Target, cytochrome c from Alphaproteobacteria: MQPVVSIKELMDSTVDPAADGVWDAVGTITTASGVDHHQPRSDEEWQAVRRHAVTLAEAMNLVMLDGRHAAPTGTRPGLGEQAPAQIEAAIRANPAQFDQFATATRDVAIDMVRAIDRHDVDAVMKLGGTLDDRCESCHVTYWYPNSPRPKT

Starting antibody Fv: VH: EVQLVQSGAEVKKPGASVKVSCKASGYHFIRHNIHWVRQAPGQGLEWIGGIMPRYGLKYYRRKFQGRVTMTADTSTSTVYMELSSLRSEDTAVYYCARGKGSLSSPKVTLDYWGQGTLVTVSS VL: DVQVTQSPSSLSASVGDRVTITCRSSQSVTSYFGNTTLSWYLHKPGKAPQLLIYDISNRFSGVPDRFSGSGSGTDFTLTISSLQPEDFATYYCLQDDYGPGTFGQGTKVEIK

Structure prediction before any mutation:
């Protein structure tokens, strides 16, 4: 199999929207009238969240596909980002570590699917926090190595 | 509903410092960057810099480096901007604004804005 | 640093007019997937700026369809197809310059 797009493009098109879909499905939102407990309330709404979690899990498999460039040709680093060539060199230096980050994130998405199948709002919310940690660990390692935040 | 609420107006003398706060609500604070923009009287908008609360990273436009410090307090979902060695030309309305981007693609696209804080620097 | 120039600096128009504002960058801007490079804002005195258009041509949530953005390379356009009374404001473009954001100097749209 050959990658069609860069990691950056895969994040923007697939991984980020899927993660947002799960994170936005549950939560507590402060409004002018008080606190609102947002959650899926129907089988259709739960199925919509499930599609996001499934998409996320499978997209993390795609992230591990060999030969994927960090960004499109000619991309400059964003604010605080390591340059694409340096990201690629870091991945090549230890591809097993990169795959470990991707697998850890995929495993959270799989746990999310199971919690969604149980309609377990508290588990989905807790796993959303774990998903945050997994995404951060990979990003701090490869995109933001100068961050003072701990790495895995 | 996303809201950014800033601290009140300030009057300062040249050479002093000012610290403006920006309290965020209605979203997961660390998922979005916060940027600061100012508008001096009769002038356009000017980007000052930003902070990435998730990564603890800060970045400033070169003309402000050495005079500006941005910090975040995740426990209160609040970002602060401190501008030191104030001059009369620093008189402006200062806005905080949220970056629209995502975890993997921080962007300077400012989707929600604070109400603004007037800072007046006069002798 | 990238230079961003808007034109015109101001214009007078009537309700119902088609208004076109241009933004030119000193460096080429791409709308390539995952590379966010230019946005448009509306600003009224005493109020916070408001996002209208992001990624060159996408309307932000709640923005009426009379607002549209277009362009490529160094030249970008905000179009208001039929000006409404609430549209009299100052408009800014913002380029995400692979680091710092750079605003155009603004275009004031006034009632004729």
């Amino acid at each position: 199999m050959q990658p069609v797009v860069s990691i950056k493009e895969l994040m923007d098109s697939t991984v980020d929207p899927a993660a947002d879909g799960v994170w936005d499905a549950v939560g507590t939102i402060t409004t002018a009238s008080g606190v609102d407990h947002h959650q899926p309330r129907s089988d259709e709404e739960w199925q919509a969240v499930r599609r996001h979690a499934v998409t996320l899990a499978e997209a993390m498999n795609l992230v591990m596909l060999d030969g994927r460039h960090a960004a499109p040709t000619g991309t400059r680093p964003g604010l605080g980002e390591q340059a694409p060539a340096q990201i690629e060199a870091a991945i090549r230096a230890n591809p097993a570590q990169f795959d470990q980050f991707a697998t850890a994130t995929r495993d959270v998405a799989i746990d999310m699917v199971r919690a969604i199948d149980r309609h377990d709002v508290d588990a989905v919310m807790k796993l959303g926090g774990t998903l945050d940690d997994r995404c951060e660990s990979c990003h701090v390692t490869y995109w933001y190595p100068n961050s003072p935040r701990p790495k895995t | 509903e996303v809201q950014l609420v800033q601290s009140g107006a300030e009057v300062k003398k040249p050479g002093a410092s000012v610290k403006v706060s920006c309290k965020a609500s209605g979203y997961h604070f660390i998922r979005h960057n916060i940027h600061w923009v100012r508008q001096a009287p009769g002038q356009g908008l000017e980007w000052i810099g930003g902070i990435m609360p998730r990564y603890g990273l800060k970045y400033y436009r070169r003309k402000f480096q050495g005079r500006v410090t941005m910090t975040a307090d995740t426990s209160t979902s609040t970002v602060y901007m401190e501008l030191s060695s104030l001059r009369s030309e620093d008189t402006a309305v200062y806005y905080c604004a949220r970056g629209k981007g995502s975890l993997s693609s921080p962007k300077v696209t400012l989707d929600y804005w604070g109400q603004g804080t007037l800072v007046t620097v006069s002798s | 640093d990238v230079q961003v120039t808007q034109s015109p600096s101001s214009l007078s128009a009537s309700v119902g007019d088609r208004v076109t504002i241009t933004c030119r960058s000193s460096q080429s801007v791409t709308s390539y997937f995952g590379n966010t490079t230019l946005s448009w804002y509306l600003h009224k005195p005493g109020k916070a700026p408001q996002l209208l258009i992001y990624d060159i041509s996408n309307r932000f949530s709640g923005v009426p369809d009379r607002f549209s953005g277009s362009g490529s390379g160094t030249d970008f356009t905000l179009t208001i197809s039929s000006l409404q009374p609430e549209d009299f404001a100052t408009y800014y473009c913002l380029q995400d310059d692979y680091g710092p954001g750079t605003f155009g100097q603004g275009t004031k749209v006034e009632i004729k």

The site combined acidic helical residues (D12, D16, D20, D132) with nonpolar surface at W23, L79 and Y144. VH made most of the starting contacts, while VL lay against E9, D12, P72 and R76. Binder residues carry a VH or VL label, target residues carry none, and numbering runs sequentially along each chain. All structures were computer models, and every effect on binding was predicted from them, not measured.

Round 1 applied VH L57→I to the starting design, the first reference, and was predicted to be detrimental to binding. The leucine, in CDR-H2, had rested against Y144 and S147. Isoleucine branches closer to the backbone and may have fitted less well, but the variant could not be placed reliably.

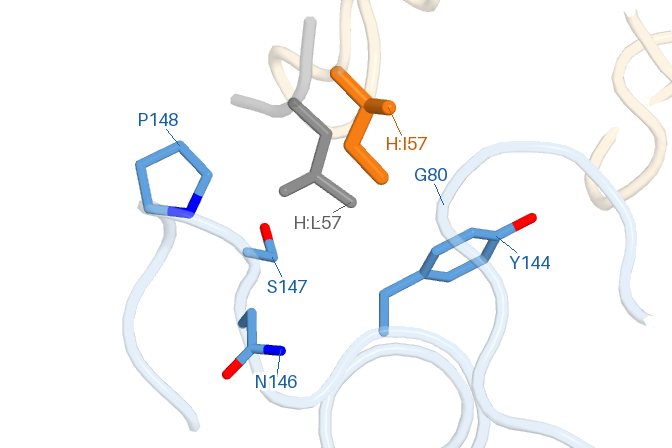
VH L57→I near Y144 and S147, with the old side chain gray, the new one orange and target residues blue. Dashes in these pictures mark polar contacts in a single prediction; the description keeps to bonds found in a majority of the models.

For round 2, VH Y55→F with VL Y98→I, the model expected binding to fall. VH Y55 had hydrogen-bonded to H139 and lain against V140 and Y144, while VL Y98 leaned on R76. The mutations removed a hydroxyl and an aromatic ring, respectively, but without a dependable structure or separate tests, neither could be blamed.

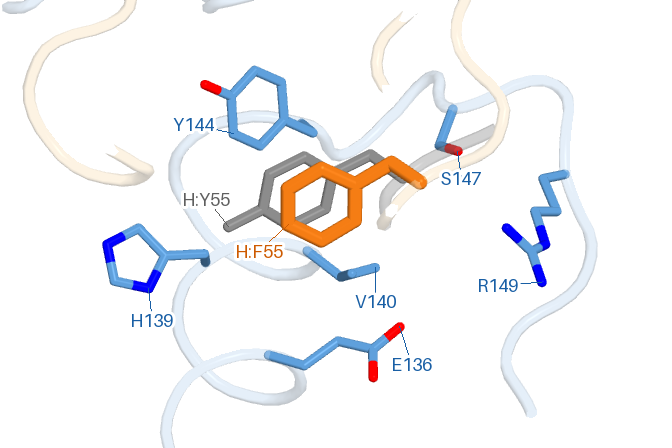
VH Y55→F beside H139, V140 and Y144.

In round 3, with VH S104→W, the predicted interaction was roughly preserved. This CDR-H3 position kept its contact with M11 and traded a hydrogen bond to D16 for packing against K8 and H139. Nearby, VH S102 switched its hydrogen bond from D16 to D20. Gains and losses apparently cancelled, and the reference stood.

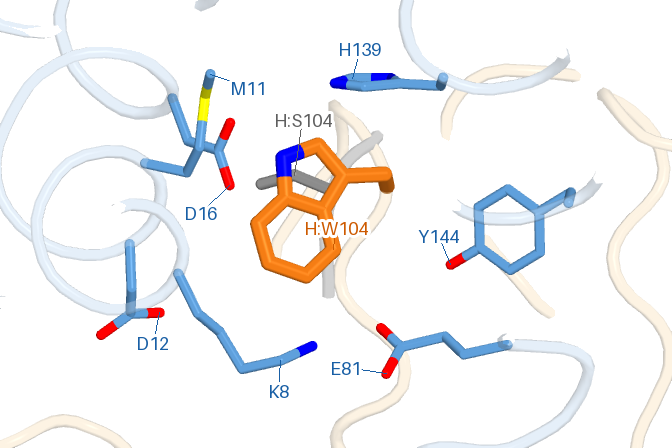
VH S104→W among K8, M11, D16 and H139.

Round 4 combined VH L57→Y, VL Q27→Y and VL F33→H, and the computed verdict was worse binding. Besides the leucine beside Y144, this replaced a glutamine that grazed R76 and a phenylalanine lying against E9 and D12. The new arrangement was too uncertain to explain the loss.

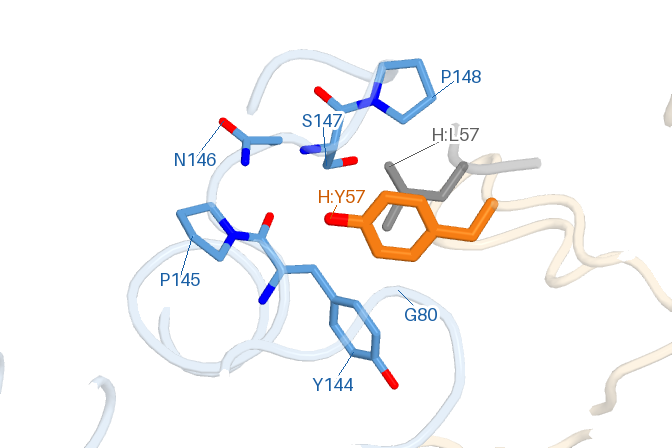
VH L57→Y near Y144, S147 and P148.

Round 5 applied VH P106→S, which was predicted to benefit binding. The proline had only brushed L79, E81 and Y144, whereas serine settled against G78. Elsewhere, VH R31 exchanged its salt bridges with D20 and D24 for a pairing with D132, VH S102 gained a hydrogen bond to D20, and VH L57 left S147. Removing proline's rigid ring may have let CDR-H3 and its neighbors reseat. This variant became the reference.

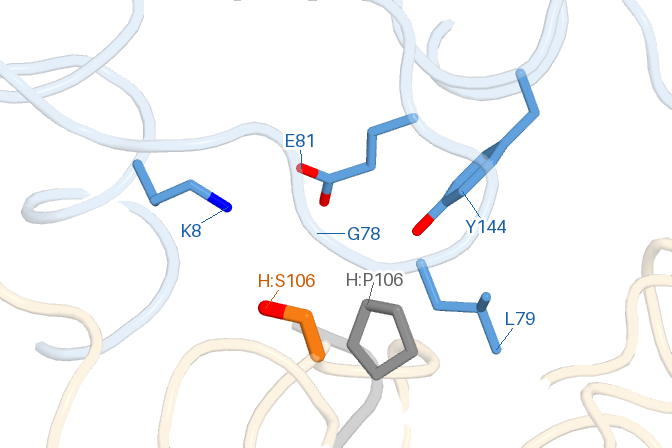
VH P106→S near G78, L79 and E81.

For round 6, VL F33→D, binding was expected to drop. By now this CDR-L1 phenylalanine only skimmed E9 and P72, and aspartate made similarly faint contact with K8 and P72. VH R54 also lost its packing against E136. An added negative charge near E9 may have been unfavorable, though such marginal contacts explained little.

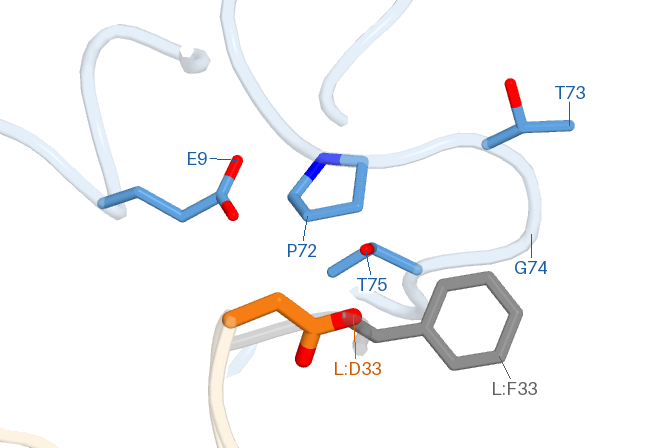
VL F33→D near E9 and P72.

In round 7, with VH L57→F, VL F33→D and VL N35→Y, the modelled interaction was strengthened. VH F57 kept the leucine's contacts with G80 and Y144 and extended to L79, S147 and P148. VL Y35 retained K8, reached T75 and G78, and hydrogen-bonded to E81. Meanwhile, VH Y55 shifted its packing from V140 to S147.

Broad aromatic rings can cover loop surface that smaller side chains miss. Since VL F33→D had been unfavorable alone, one or both rings probably supplied the gain. All three mutations entered the reference.

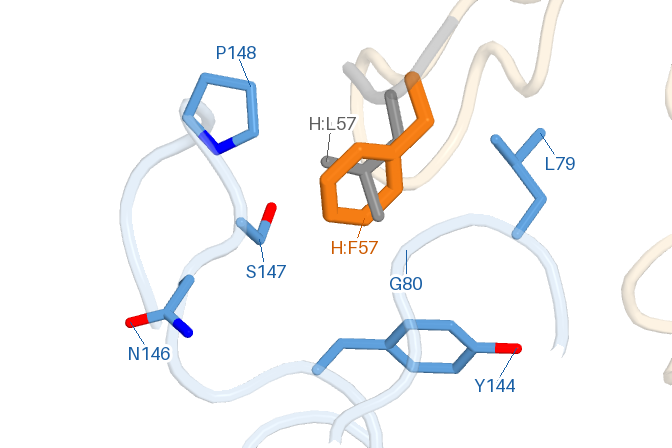
VH L57→F among L79, G80, Y144, S147 and P148.

Round 8 introduced VH S105→N, and the computed verdict was essentially steady binding. Serine had scarcely reached Y144, and asparagine found no lasting partner. With little apparently at stake, the reference kept its serine.

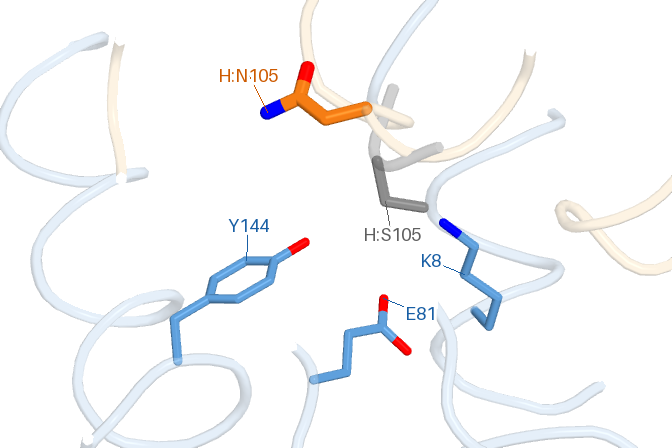
VH S105→N near K8, E81 and Y144.

Round 9 applied VH P53→I and VL T30→D, together predicted to be beneficial for binding. The proline's glancing contact with R149 became a backbone hydrogen bond, while VL position 30 made no steady target contact before or after. A less constrained CDR-H2 backbone was a plausible cause, but neither mutation was tested alone. Both were carried forward.

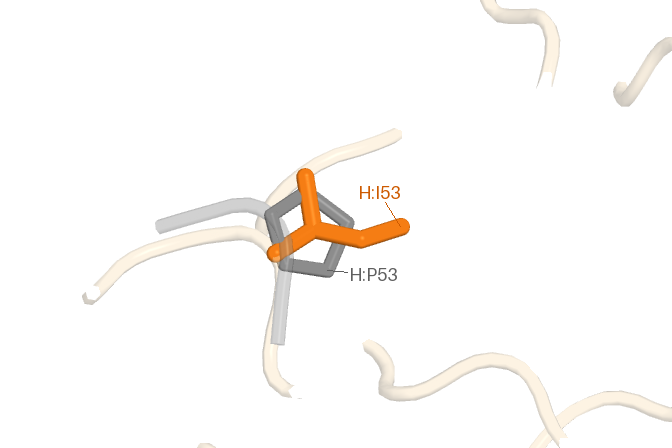
VH P53→I, with no target residue close enough to be drawn.

For round 10, VH R31→K with VH R54→T, the model expected binding to fall sharply. VH K31 still lay against W23 but no longer paired with D132. VH T54 kept the packing against E136 and the backbone hydrogen bond to R149, yet lost the salt bridges to D132 and E136. VH F57 also slipped off L79. This acidic patch seemed to favor arginine's long reach and broad charged tip, although the two mutations' shares were unresolved.

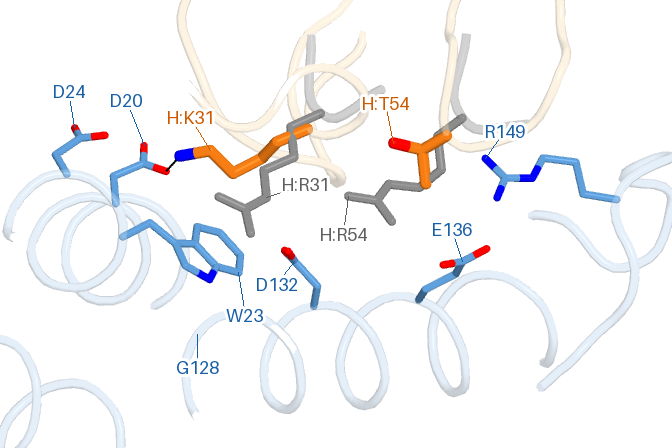
VH R31→K and VH R54→T near W23, D132, E136 and R149.

In round 11, with VH H32→R, VH F57→L and VL Y35→D, the predicted interaction was greatly weakened. VH position 32 had no stable target partner either way. Leucine gave up L79, G80 and P148, while VL D35 formed a salt bridge with K8 but abandoned T75, G78 and E81. VH R54 also lost its salt bridge to E136. The new charge pair apparently could not offset these losses.

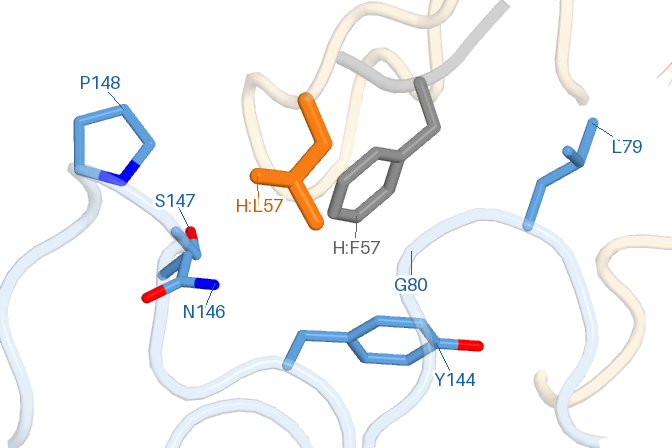
VH F57→L beside L79, G80, Y144 and P148.

Round 12 introduced VH I30→K, and the computed verdict was little change in binding. A faint contact with R149 gave way to faint ones with E136 and T152, and VH R54 lost its backbone hydrogen bond to R149. Lysine approached the acidic patch without forming a salt bridge and was not kept.

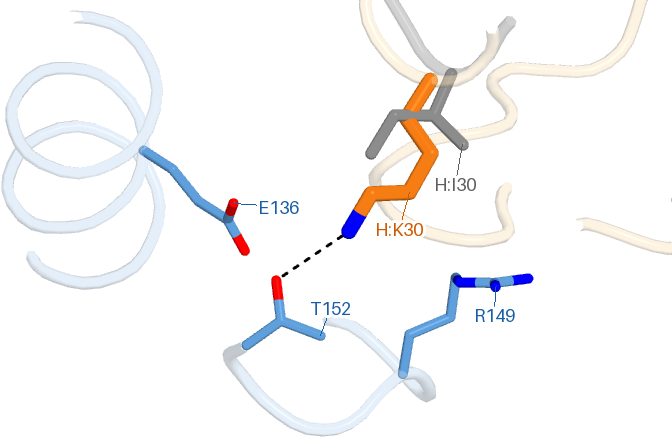
VH I30→K near E136, R149 and T152.

Round 13 applied VL G34→H, which was predicted to harm binding. Glycine had lightly touched K8 and D12, whereas histidine pressed against K8, E9 and D12 and hydrogen-bonded to D12. VL Y98 lost contact with T75, but the contacts did not clearly explain the decline. Perhaps CDR-L1 needed glycine's small size or flexibility.

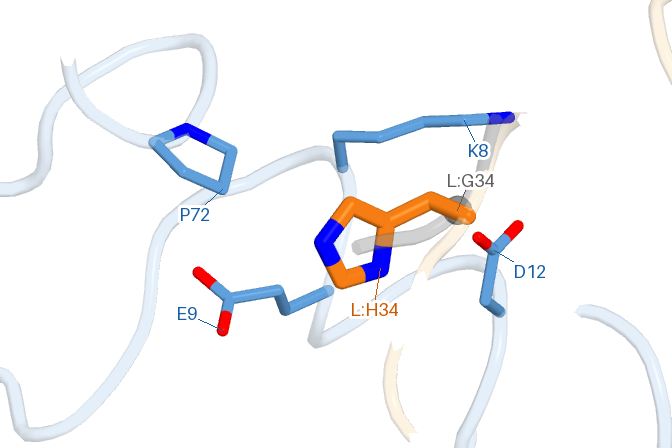
VL G34→H beside K8, E9 and D12.

For round 14, VH M52→F, VH F57→L and VL Y35→D, binding was expected to fall steeply. VH F52 held L79 but lost methionine's contact with Y144, and VH L57 retained only Y144. VL D35 again paired with K8, now close to the like charge of D12, and VH R31 lost its salt bridge to D132. The echo of round 11 suggested that removing the rings at VH 57 and VL 35 was costly.

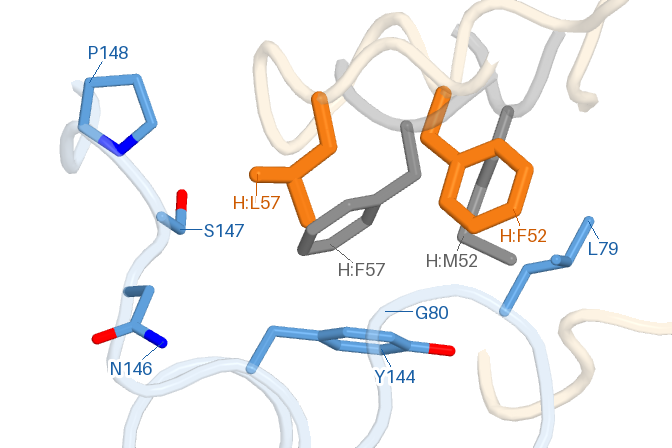
VH F57→L and VH M52→F near L79, Y144 and P148.

The best design was the reference from round 9, confidently modelled and predicted to bind far better than the start. It carried VH P53→I, VH L57→F, VH P106→S, VL T30→D, VL F33→D and VL N35→Y.

Final sequence: VH: EVQLVQSGAEVKKPGASVKVSCKASGYHFIRHNIHWVRQAPGQGLEWIGGIMIRYGFKYYRRKFQGRVTMTADTSTSTVYMELSSLRSEDTAVYYCARGKGSLSSSKVTLDYWGQGTLVTVSS VL: DVQVTQSPSSLSASVGDRVTITCRSSQSVDSYDGYTTLSWYLHKPGKAPQLLIYDISNRFSGVPDRFSGSGSGTDFTLTISSLQPEDFATYYCLQDDYGPGTFGQGTKVEIK

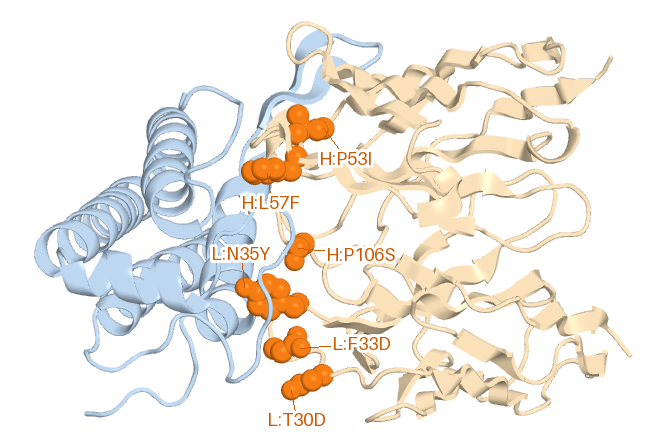
The final complex, with the target pale blue, the binder pale orange and the mutated side chains as orange spheres.

Overall, the predictions favored arginines at VH 31 and VH 54 facing the D132 and E136 patch, phenylalanine at VH 57 spanning the L79 and Y144 loops, and tyrosine at VL 35 reaching E81. Supporting contacts came from VH M52 and VH Y55 on Y144, VH L103 on W23, VL Y98 on R76, and salt bridges from VH K107 to D12 and VL D97 to R76. The favored loops had serine in place of proline at VH 106 and, less certainly, isoleucine at VH 53.

The predictions argued against replacing both arginines, giving up the aromatic pair, or placing isoleucine at VH 57 or histidine at VL 34. Aspartate at VL 33 was unfavorable alone, despite its place in the final design. A new hydrogen bond or salt bridge did not guarantee better predicted binding, which was highest when broad aromatic packing and the arginine salt bridges were present together.